# Mutations in a minibinder against a DUF429 protein

The target was a DUF429 domain-containing protein, or one domain of it, from a Candidatus Bathyarchaeota archaeon.

Target sequence: MLDAAESSSPGLLAIDAPLSLPSRGAMREADRAMHRLGYPVLPPGFPAMRRLTLRAVRLVGLLRGLGLDVIEVHPASTRRALGMPVKDWAEIQSVYLRLGLRGDVERRRLSRHELDAVAAALTARLHQLGLTRVVGDEGQIVLPLERDWRWLRGKLG

Starting binder: QALIDVAGPKGDDDDDDDDILAFSREALELLEEEEEEDDDDDDDESRLRRLLKYGYILRITPEN

The predicted pose of the binder on its target:
Amino acid sequence: MLDAAESSSPGLLAIDAPLSLPSRGAMREADRAMHRLGYPVLPPGFPAMRRLTLRAVRLVGLLRGLGLDVIEVHPASTRRALGMPVKDWAEIQSVYLRLGLRGDVERRRLSRHELDAVAAALTARLHQLGLTRVVGDEGQIVLPLERDWRWLRGKLG
Amino acid sequence: QALIDVAGPKGDDDDDDDDILAFSREALELLEEEEEEDDDDDDDESRLRRLLKYGYILRITPEN
């Protein structure tokens, strides 16, 4: 738990949401670049996405004001870049286990949103290891380098 | 708060710095509901504490 004495802060925060609004229209350059790379993302300017994006922008302002590192990630794109299953959530969780992730993933069936949070955390770890690229300039989406997830076994720690 | 661990080599004594916090879109929606109930007087520490409640932690655990 954080307090004014601050003794246990996370080293990196990954957020599954756009962290900026487009300057024009519905898409940032990052969103268009993701599509060109074969990674579809929802436009931040669509009404429901705009509300999510505004929440994320406020959160990022708070987190960065506290000195924390924050990245934007896209879980479905992370799974695709790593050659993971796309449709079967039980199969996705099985891949996380075989990758060597532990904790709640071992204890119960995770919801779709929880499996996305795992992918977001995995993206952040890959970023710490230099195994990502940043897509875009207006908008910056952190995407794993295209590697089969089996190659990553034993490399996350 | 959910926990995601990765087993790895034994690290330094500063193990909290290895934590990664991840937020799904659902977690952001839950945070918004709490913020709508907040007074304008909330400080940044209180907001961060609430945030940690909805995040997923990836922890890198040293191998035995």

All structures and changes in binding were predicted; none was measured.

## The binder's helices and strands

The first candidate carried D44E in the binder's second helix. The starting design, which served as the baseline, could not be placed reliably on the target, so D44 had no known partners. The mutation was computed to be neutral and was not kept. The binding mode remained unresolved.

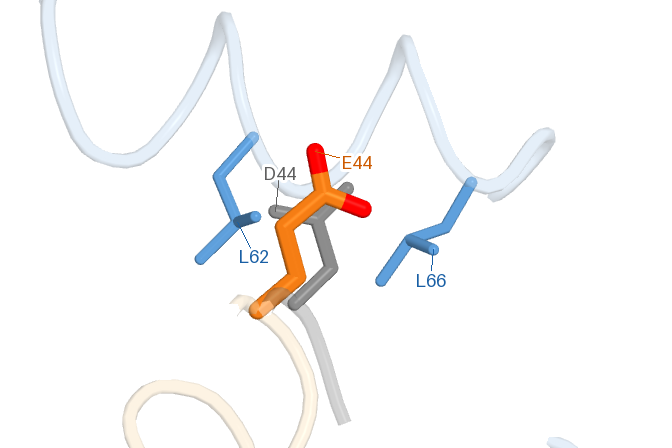
D44E beside target L62 and L66, with the old side chain gray, the new one orange and target residues blue. Throughout, dashed lines are the polar contacts of just the one model drawn; only those that persist from model to model count as bonds in the text.

D5I in the first strand was combined with the helical mutations R25F, E29D and E45V, all at sites without defined contacts. This set was computed to be unfavorable. No dependable complex emerged to explain why.

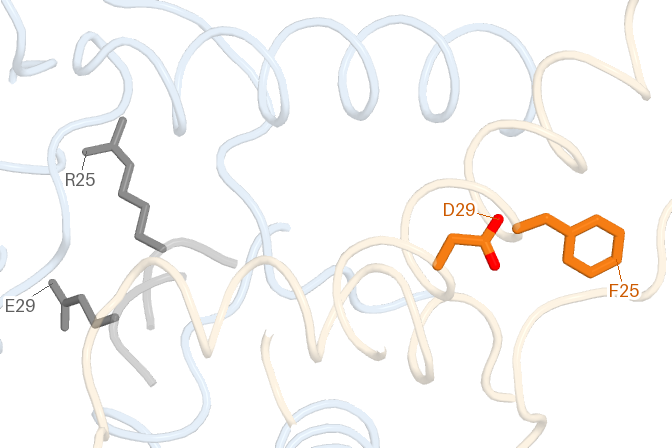
R25F and E29D, overlaid on the old binder, with no target residue close enough to draw.

V6T, F23M and L58F altered one residue in each strand, and L28V altered the first helix. Their partners were likewise unknown. The computed effect was unfavorable, and the binder's position stayed uncertain.

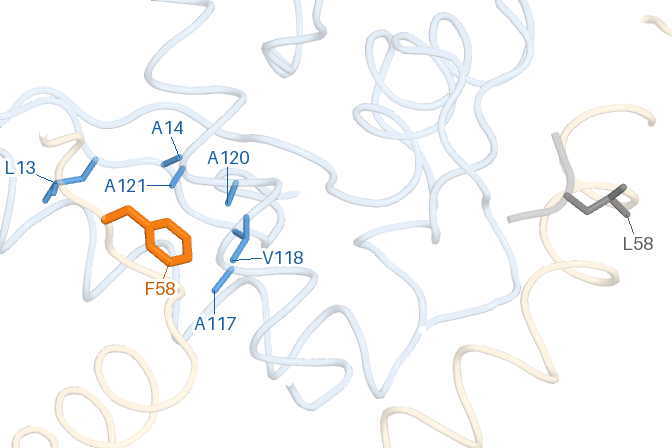
L58F, overlaid on the old binder, near target L13, A117 and A121.

Another candidate joined S24L in a loop, R25Q and E45W in the helices, and L58I in the third strand, again without known contacts. It was computed to be unfavorable and gave no interpretable interface.

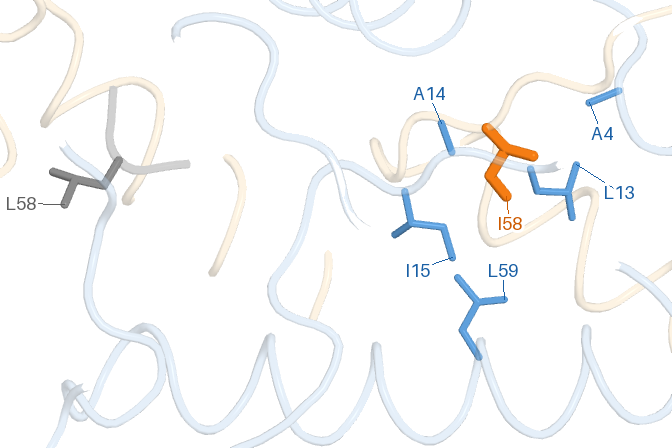
L58I, overlaid on the old binder, near target L13, I15 and L59.

L3V and I4V shortened two neighboring first-strand residues, neither yet placed against the target. The pair was computed to be favorable and became the baseline. A defined complex appeared, with V3 against target R102 and V4 against target L101 and L156. V4 also formed a backbone hydrogen bond with R102. Valine's compact, branched side chain suits extended strands and may have helped this pairing.

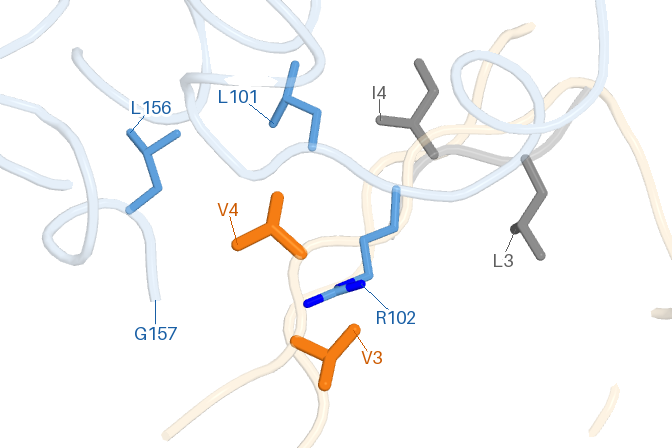
L3V and I4V, overlaid on the old binder, near target L101, R102 and L156.

## The strands and adjoining residues

V6I, D17E, L21V and Y56M came next. Binder V6 had touched target L101 and V118, D17 had bonded to the backbone of target G11, and L21 had paired with the target's L12–A14 strand. Y56 had hydrogen-bonded to target R108 and E114. Computed to be favorable, all four were carried forward. I6 moved toward target D104 and E114, E17 lost the G11 bond, and V21 preserved the pairing. M56 gave up tyrosine's hydrogen bonds but still covered target E114, A117 and V118, suggesting that packing sufficed there. No single mutation could be credited.

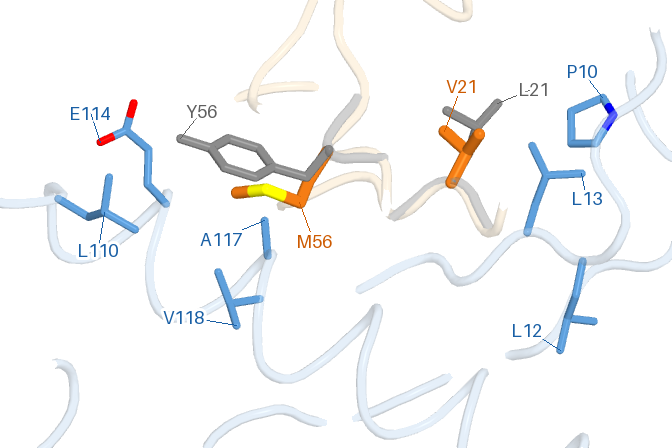
Y56M and L21V with target P10, L13, E114, A117 and V118.

In the candidate with D18G, F23L, E45K and N64E, only F23 had made substantial contacts, lying against target L13, I15 and L59. The computed effect was neutral, and the baseline stood. L23 lost that packing but retained backbone bonds to target A14 and D16, which may have mattered more than the ring.

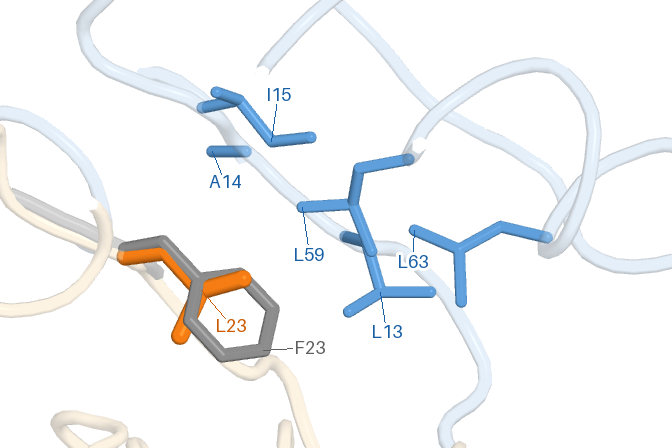
F23L with target L13, I15 and L59.

E45S replaced a second-helix glutamate that only grazed target A4 and S8. It was computed to make no appreciable difference and was set aside. The serine found no stable partner, consistent with a peripheral site.

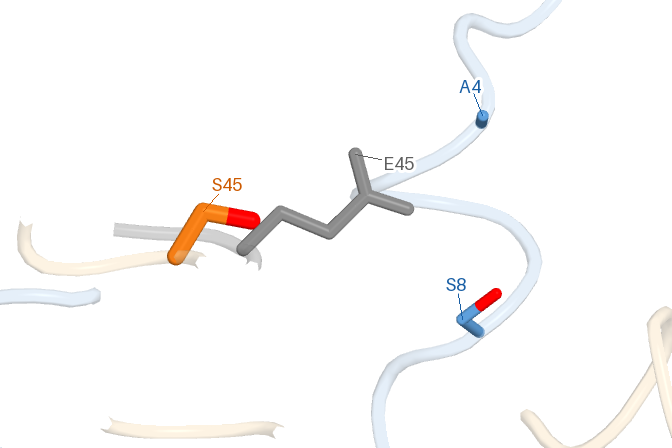
E45S with target A4 and S8.

A22V and D44R changed a second-strand alanine facing target A120 and A121 and a helical aspartate against target L66. Together they were computed to be unfavorable. V22 additionally reached target A117 and R44 stayed on L66, but binder L28 lost target I15. Valine may have crowded a close fit, although the charge reversal could also have contributed.

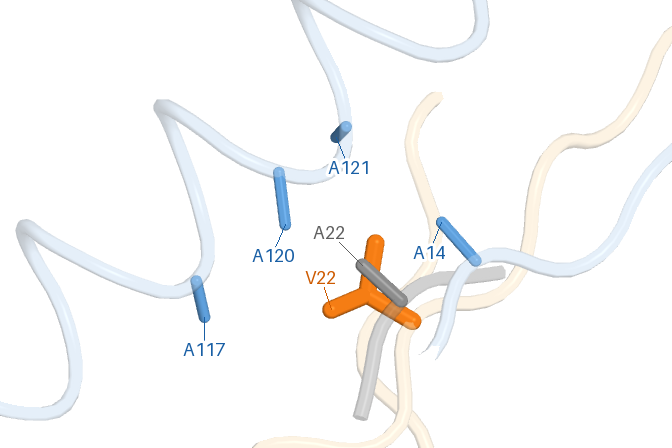
A22V with target A117, A120 and A121.

## The first strand and the approach to the first helix

A2R, K10A, S24P and R25P were introduced together. Binder A2 had contacted target R102 and L156, K10 had no steady partner, S24 had skirted target D16, H113 and A117, and R25 had formed a salt bridge with target D16. The result was computed to be strongly unfavorable, and the complex became unresolved. Consecutive prolines may have distorted the strand-to-helix junction, though A2R could also have disturbed the first strand.

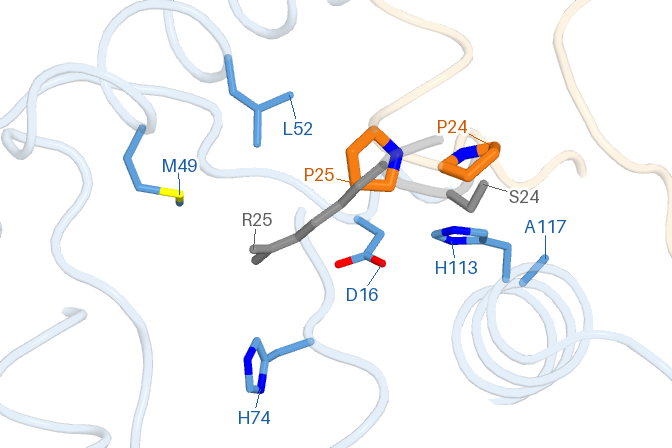
S24P and R25P with target D16, L52 and H113.

S24F enlarged the same junction residue, while E32M replaced a first-helix glutamate that formed a salt bridge with target R55. This pair was computed to be highly unfavorable, leaving no reliable binding mode. A ring too bulky for the junction and the lost charge pair were both plausible causes.

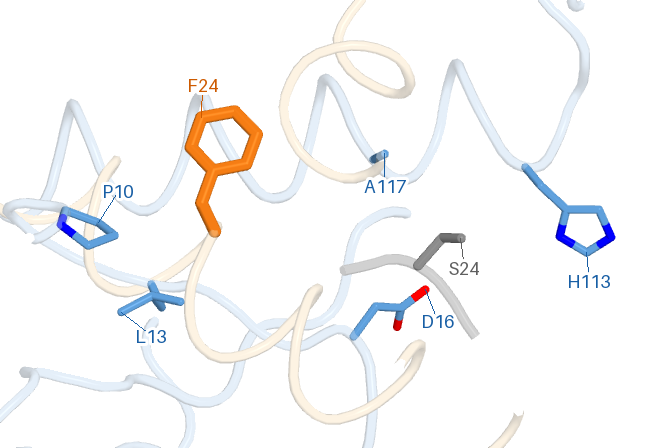
S24F, laid onto the earlier design's pose, near target D16, H113 and A117.

D5E lengthened a first-strand aspartate that paired with target R107 but sat near the like-charged target D104. On its own, the mutation was computed to be favorable, and it entered the baseline. E5 rested against target R102 and bonded to its backbone. The strand's pairing shifted, with V3 now bonded to target D104. Relief of charge repulsion may have outweighed the lost salt bridge.

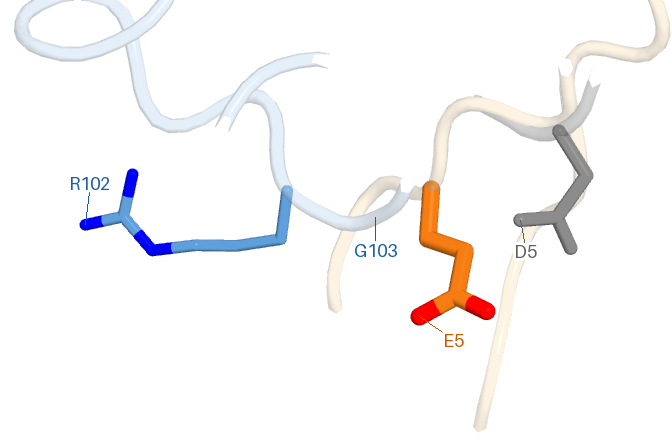
D5E, overlaid on the old binder, beside target R102 and G103.

I20P and F23E both fell in the second strand. I20 had lain along target A121, A124, R125 and Q128, and F23 against target L13, I15 and L59. Their computed effect was severely unfavorable, and the binder could no longer be placed. Proline lacks the amide hydrogen used in sheet pairing, and glutamate is costly to bury among hydrophobic residues, so either could have been responsible.

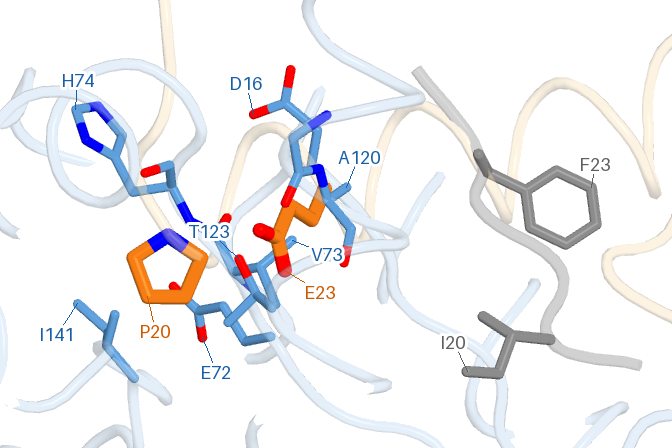
I20P and F23E, laid onto the earlier design's pose, near target D16, H74 and A120.

## Contacts around the central strand

The next candidate combined A7G, E17D, E26I and L28V. Binder A7 had brushed target G157, E17 had by then formed a salt bridge with target R125, E26 had touched target H113, and L28 had covered target I15 and L52. The set was computed to be unfavorable. G7 made no steady contact, and I26 stayed on H113. D17 traded the salt bridge for a backbone bond to target G11, while V28 lost I15 and touched target L52, R55 and A56. Shorter side chains at 17 and 28 may have lacked the necessary reach.

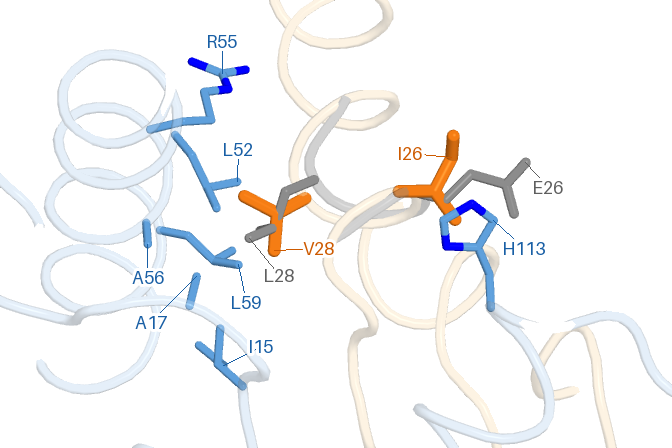
L28V and E26I with target I15, L52, R55 and H113.

I6V, A7I, R25P and E26K followed. Binder I6 had rested on target L101 and L156, A7 near G157, R25 on D16, M49 and L52, and E26 on H113. The combination was computed to be neutral and was not adopted. V6 bonded to the backbone of target R102 and D104, I7 grazed D104, and K26 kept H113. P25 still touched target D16 and L52 without the salt bridge. That bridge thus appeared dispensable here, and R25P alone probably did not explain the earlier collapse.

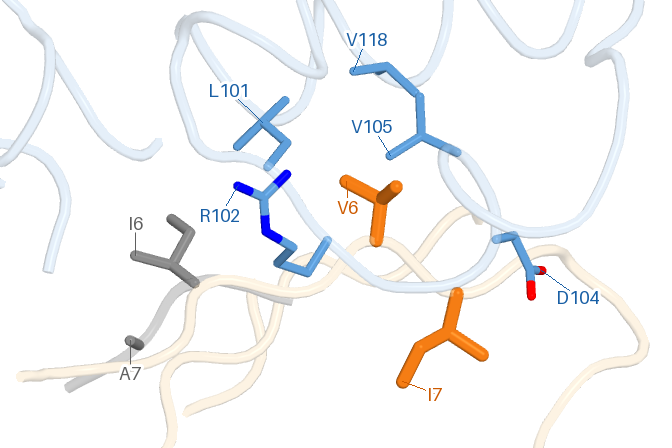
I6V and A7I, overlaid on the old binder, near target R102, D104 and V118.

E5R, I6L, E17D and D19V changed binder residues that contacted, respectively, target R102, L101 and L156, R125, and G11. This candidate was computed to be unfavorable. R5 lost R102 and L6 lost its hydrophobic partners, both lying near target D104 instead. D17 again gave up the salt bridge, whereas V19 kept its backbone bond. Looser first-strand packing was one possible cause.

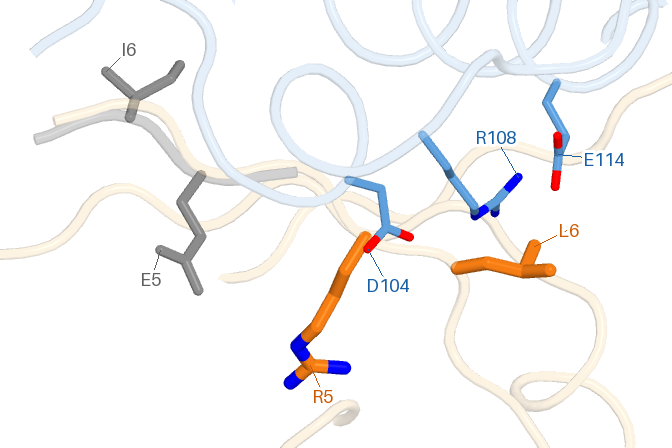
I6L and E5R, overlaid on the old binder, near target D104, R108 and E114.

## The loops and flanking elements

D15I and D18N altered the loop before the second strand, alongside L51I in the second helix and I60V in the third strand. Binder D15 had lacked a steady partner, D18 had touched target P10 and G11, L51 had contacted target L59 and L62, and I60 had met target R125. The four were computed to be favorable and formed the new baseline. Binder I15 settled on P10, N18 came free, I51 kept only L62, and V60 added target G157. Hydrophobic cover for P10 and a less acidic loop may have helped, but neither was tested alone.

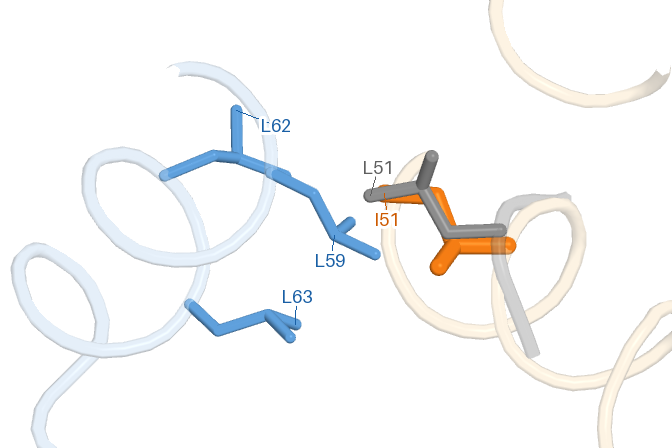
L51I with target L59, L62 and L63.

D43T changed a loop residue that had no lasting target contact. Its computed effect was negligible, so it was dropped. T43 also stayed clear of the target, suggesting that this charge mattered little.

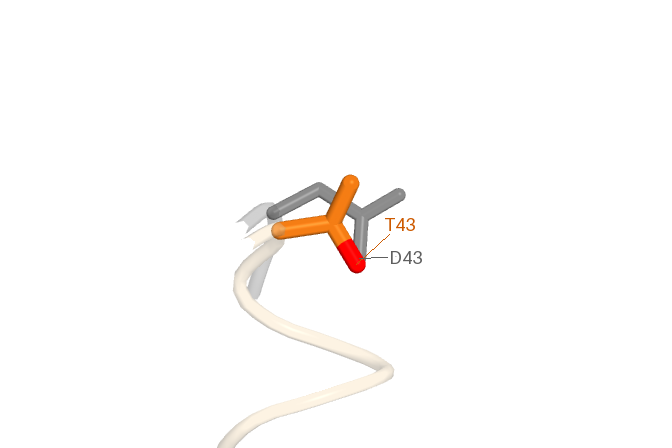
D43T, with no target residue close enough to draw.

V4I, D16G, S24N and M56F were tested together. Binder V4 had touched target L101 and L156, D16 had skirted target S9–G11, S24 had met target H113, and M56 had covered target E114, A117 and V118. The set was computed to be neutral and was not retained. I4 and F56 kept the same partners, and G16 stayed peripheral. N24 added a hydrogen bond to the H113 backbone and touched A117, but binder G8 and P9 lost contacts, possibly offsetting this.

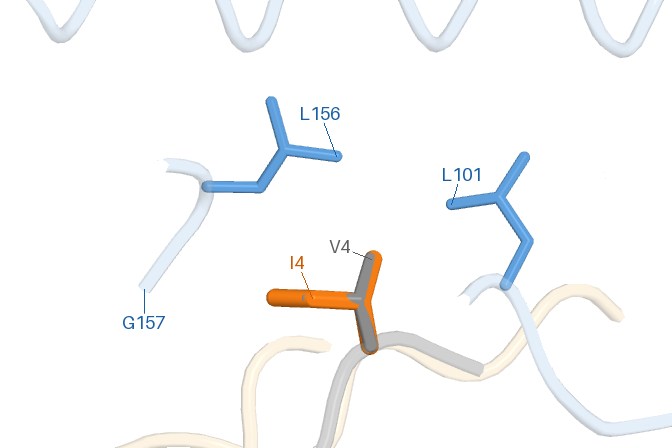
V4I with target L101, L156 and G157.

## The complete interface

The best design carried L3V, I4V, D5E, V6I, D15I, D17E, D18N, L21V, L51I, Y56M and I60V. It was computed to be far more favorable than the start and had a confidently modelled interface.

Final binder: QAVVEIAGPKGDDDIDENDIVAFSREALELLEEEEEEDDDDDDDESRLRRILKYGMILRVTPEN

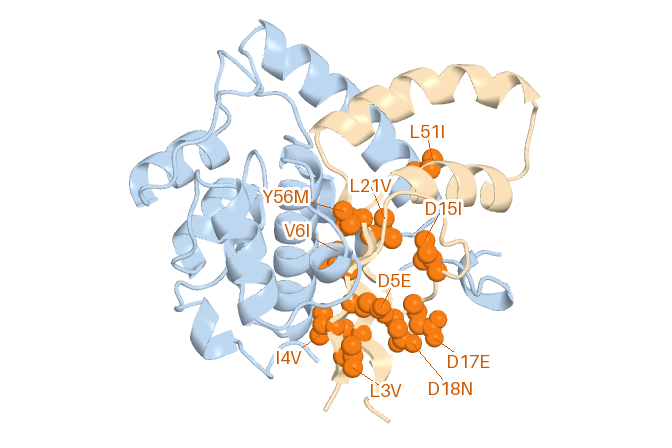
The final complex, with the target pale blue, the binder pale orange and mutated side chains as orange spheres.

The predictions favored backbone pairing at two sites: binder residues 17–23 along target S9–D16, and binder V4 and I6 along target R102 and D104. They favored branched hydrophobic residues at binder positions 3, 4, 6, 20 and 21, alanine at 22, a hydrophobic residue at 23, and glutamate over aspartate at 5.

Around these strands, the modelled interface used hydrophobic side chains at binder positions 28, 31, 48 and 51 to cover the target surface formed by L52, L59, L62 and L66. Those at 56 and 58 covered the target's A117–A121 stretch, and isoleucine at 15 covered target P10. Binder glutamates 29, 32 and 35 complemented target R55 and R58, while positions 43 and 45 tolerated change.

The predictions argued against proline or buried charge in the second strand, a larger residue at 22, proline or a bulky hydrophobic residue at 24, shorter side chains at 17 and 28, and loss of the acid at 32. Each caution came from combined mutations and remained an inference.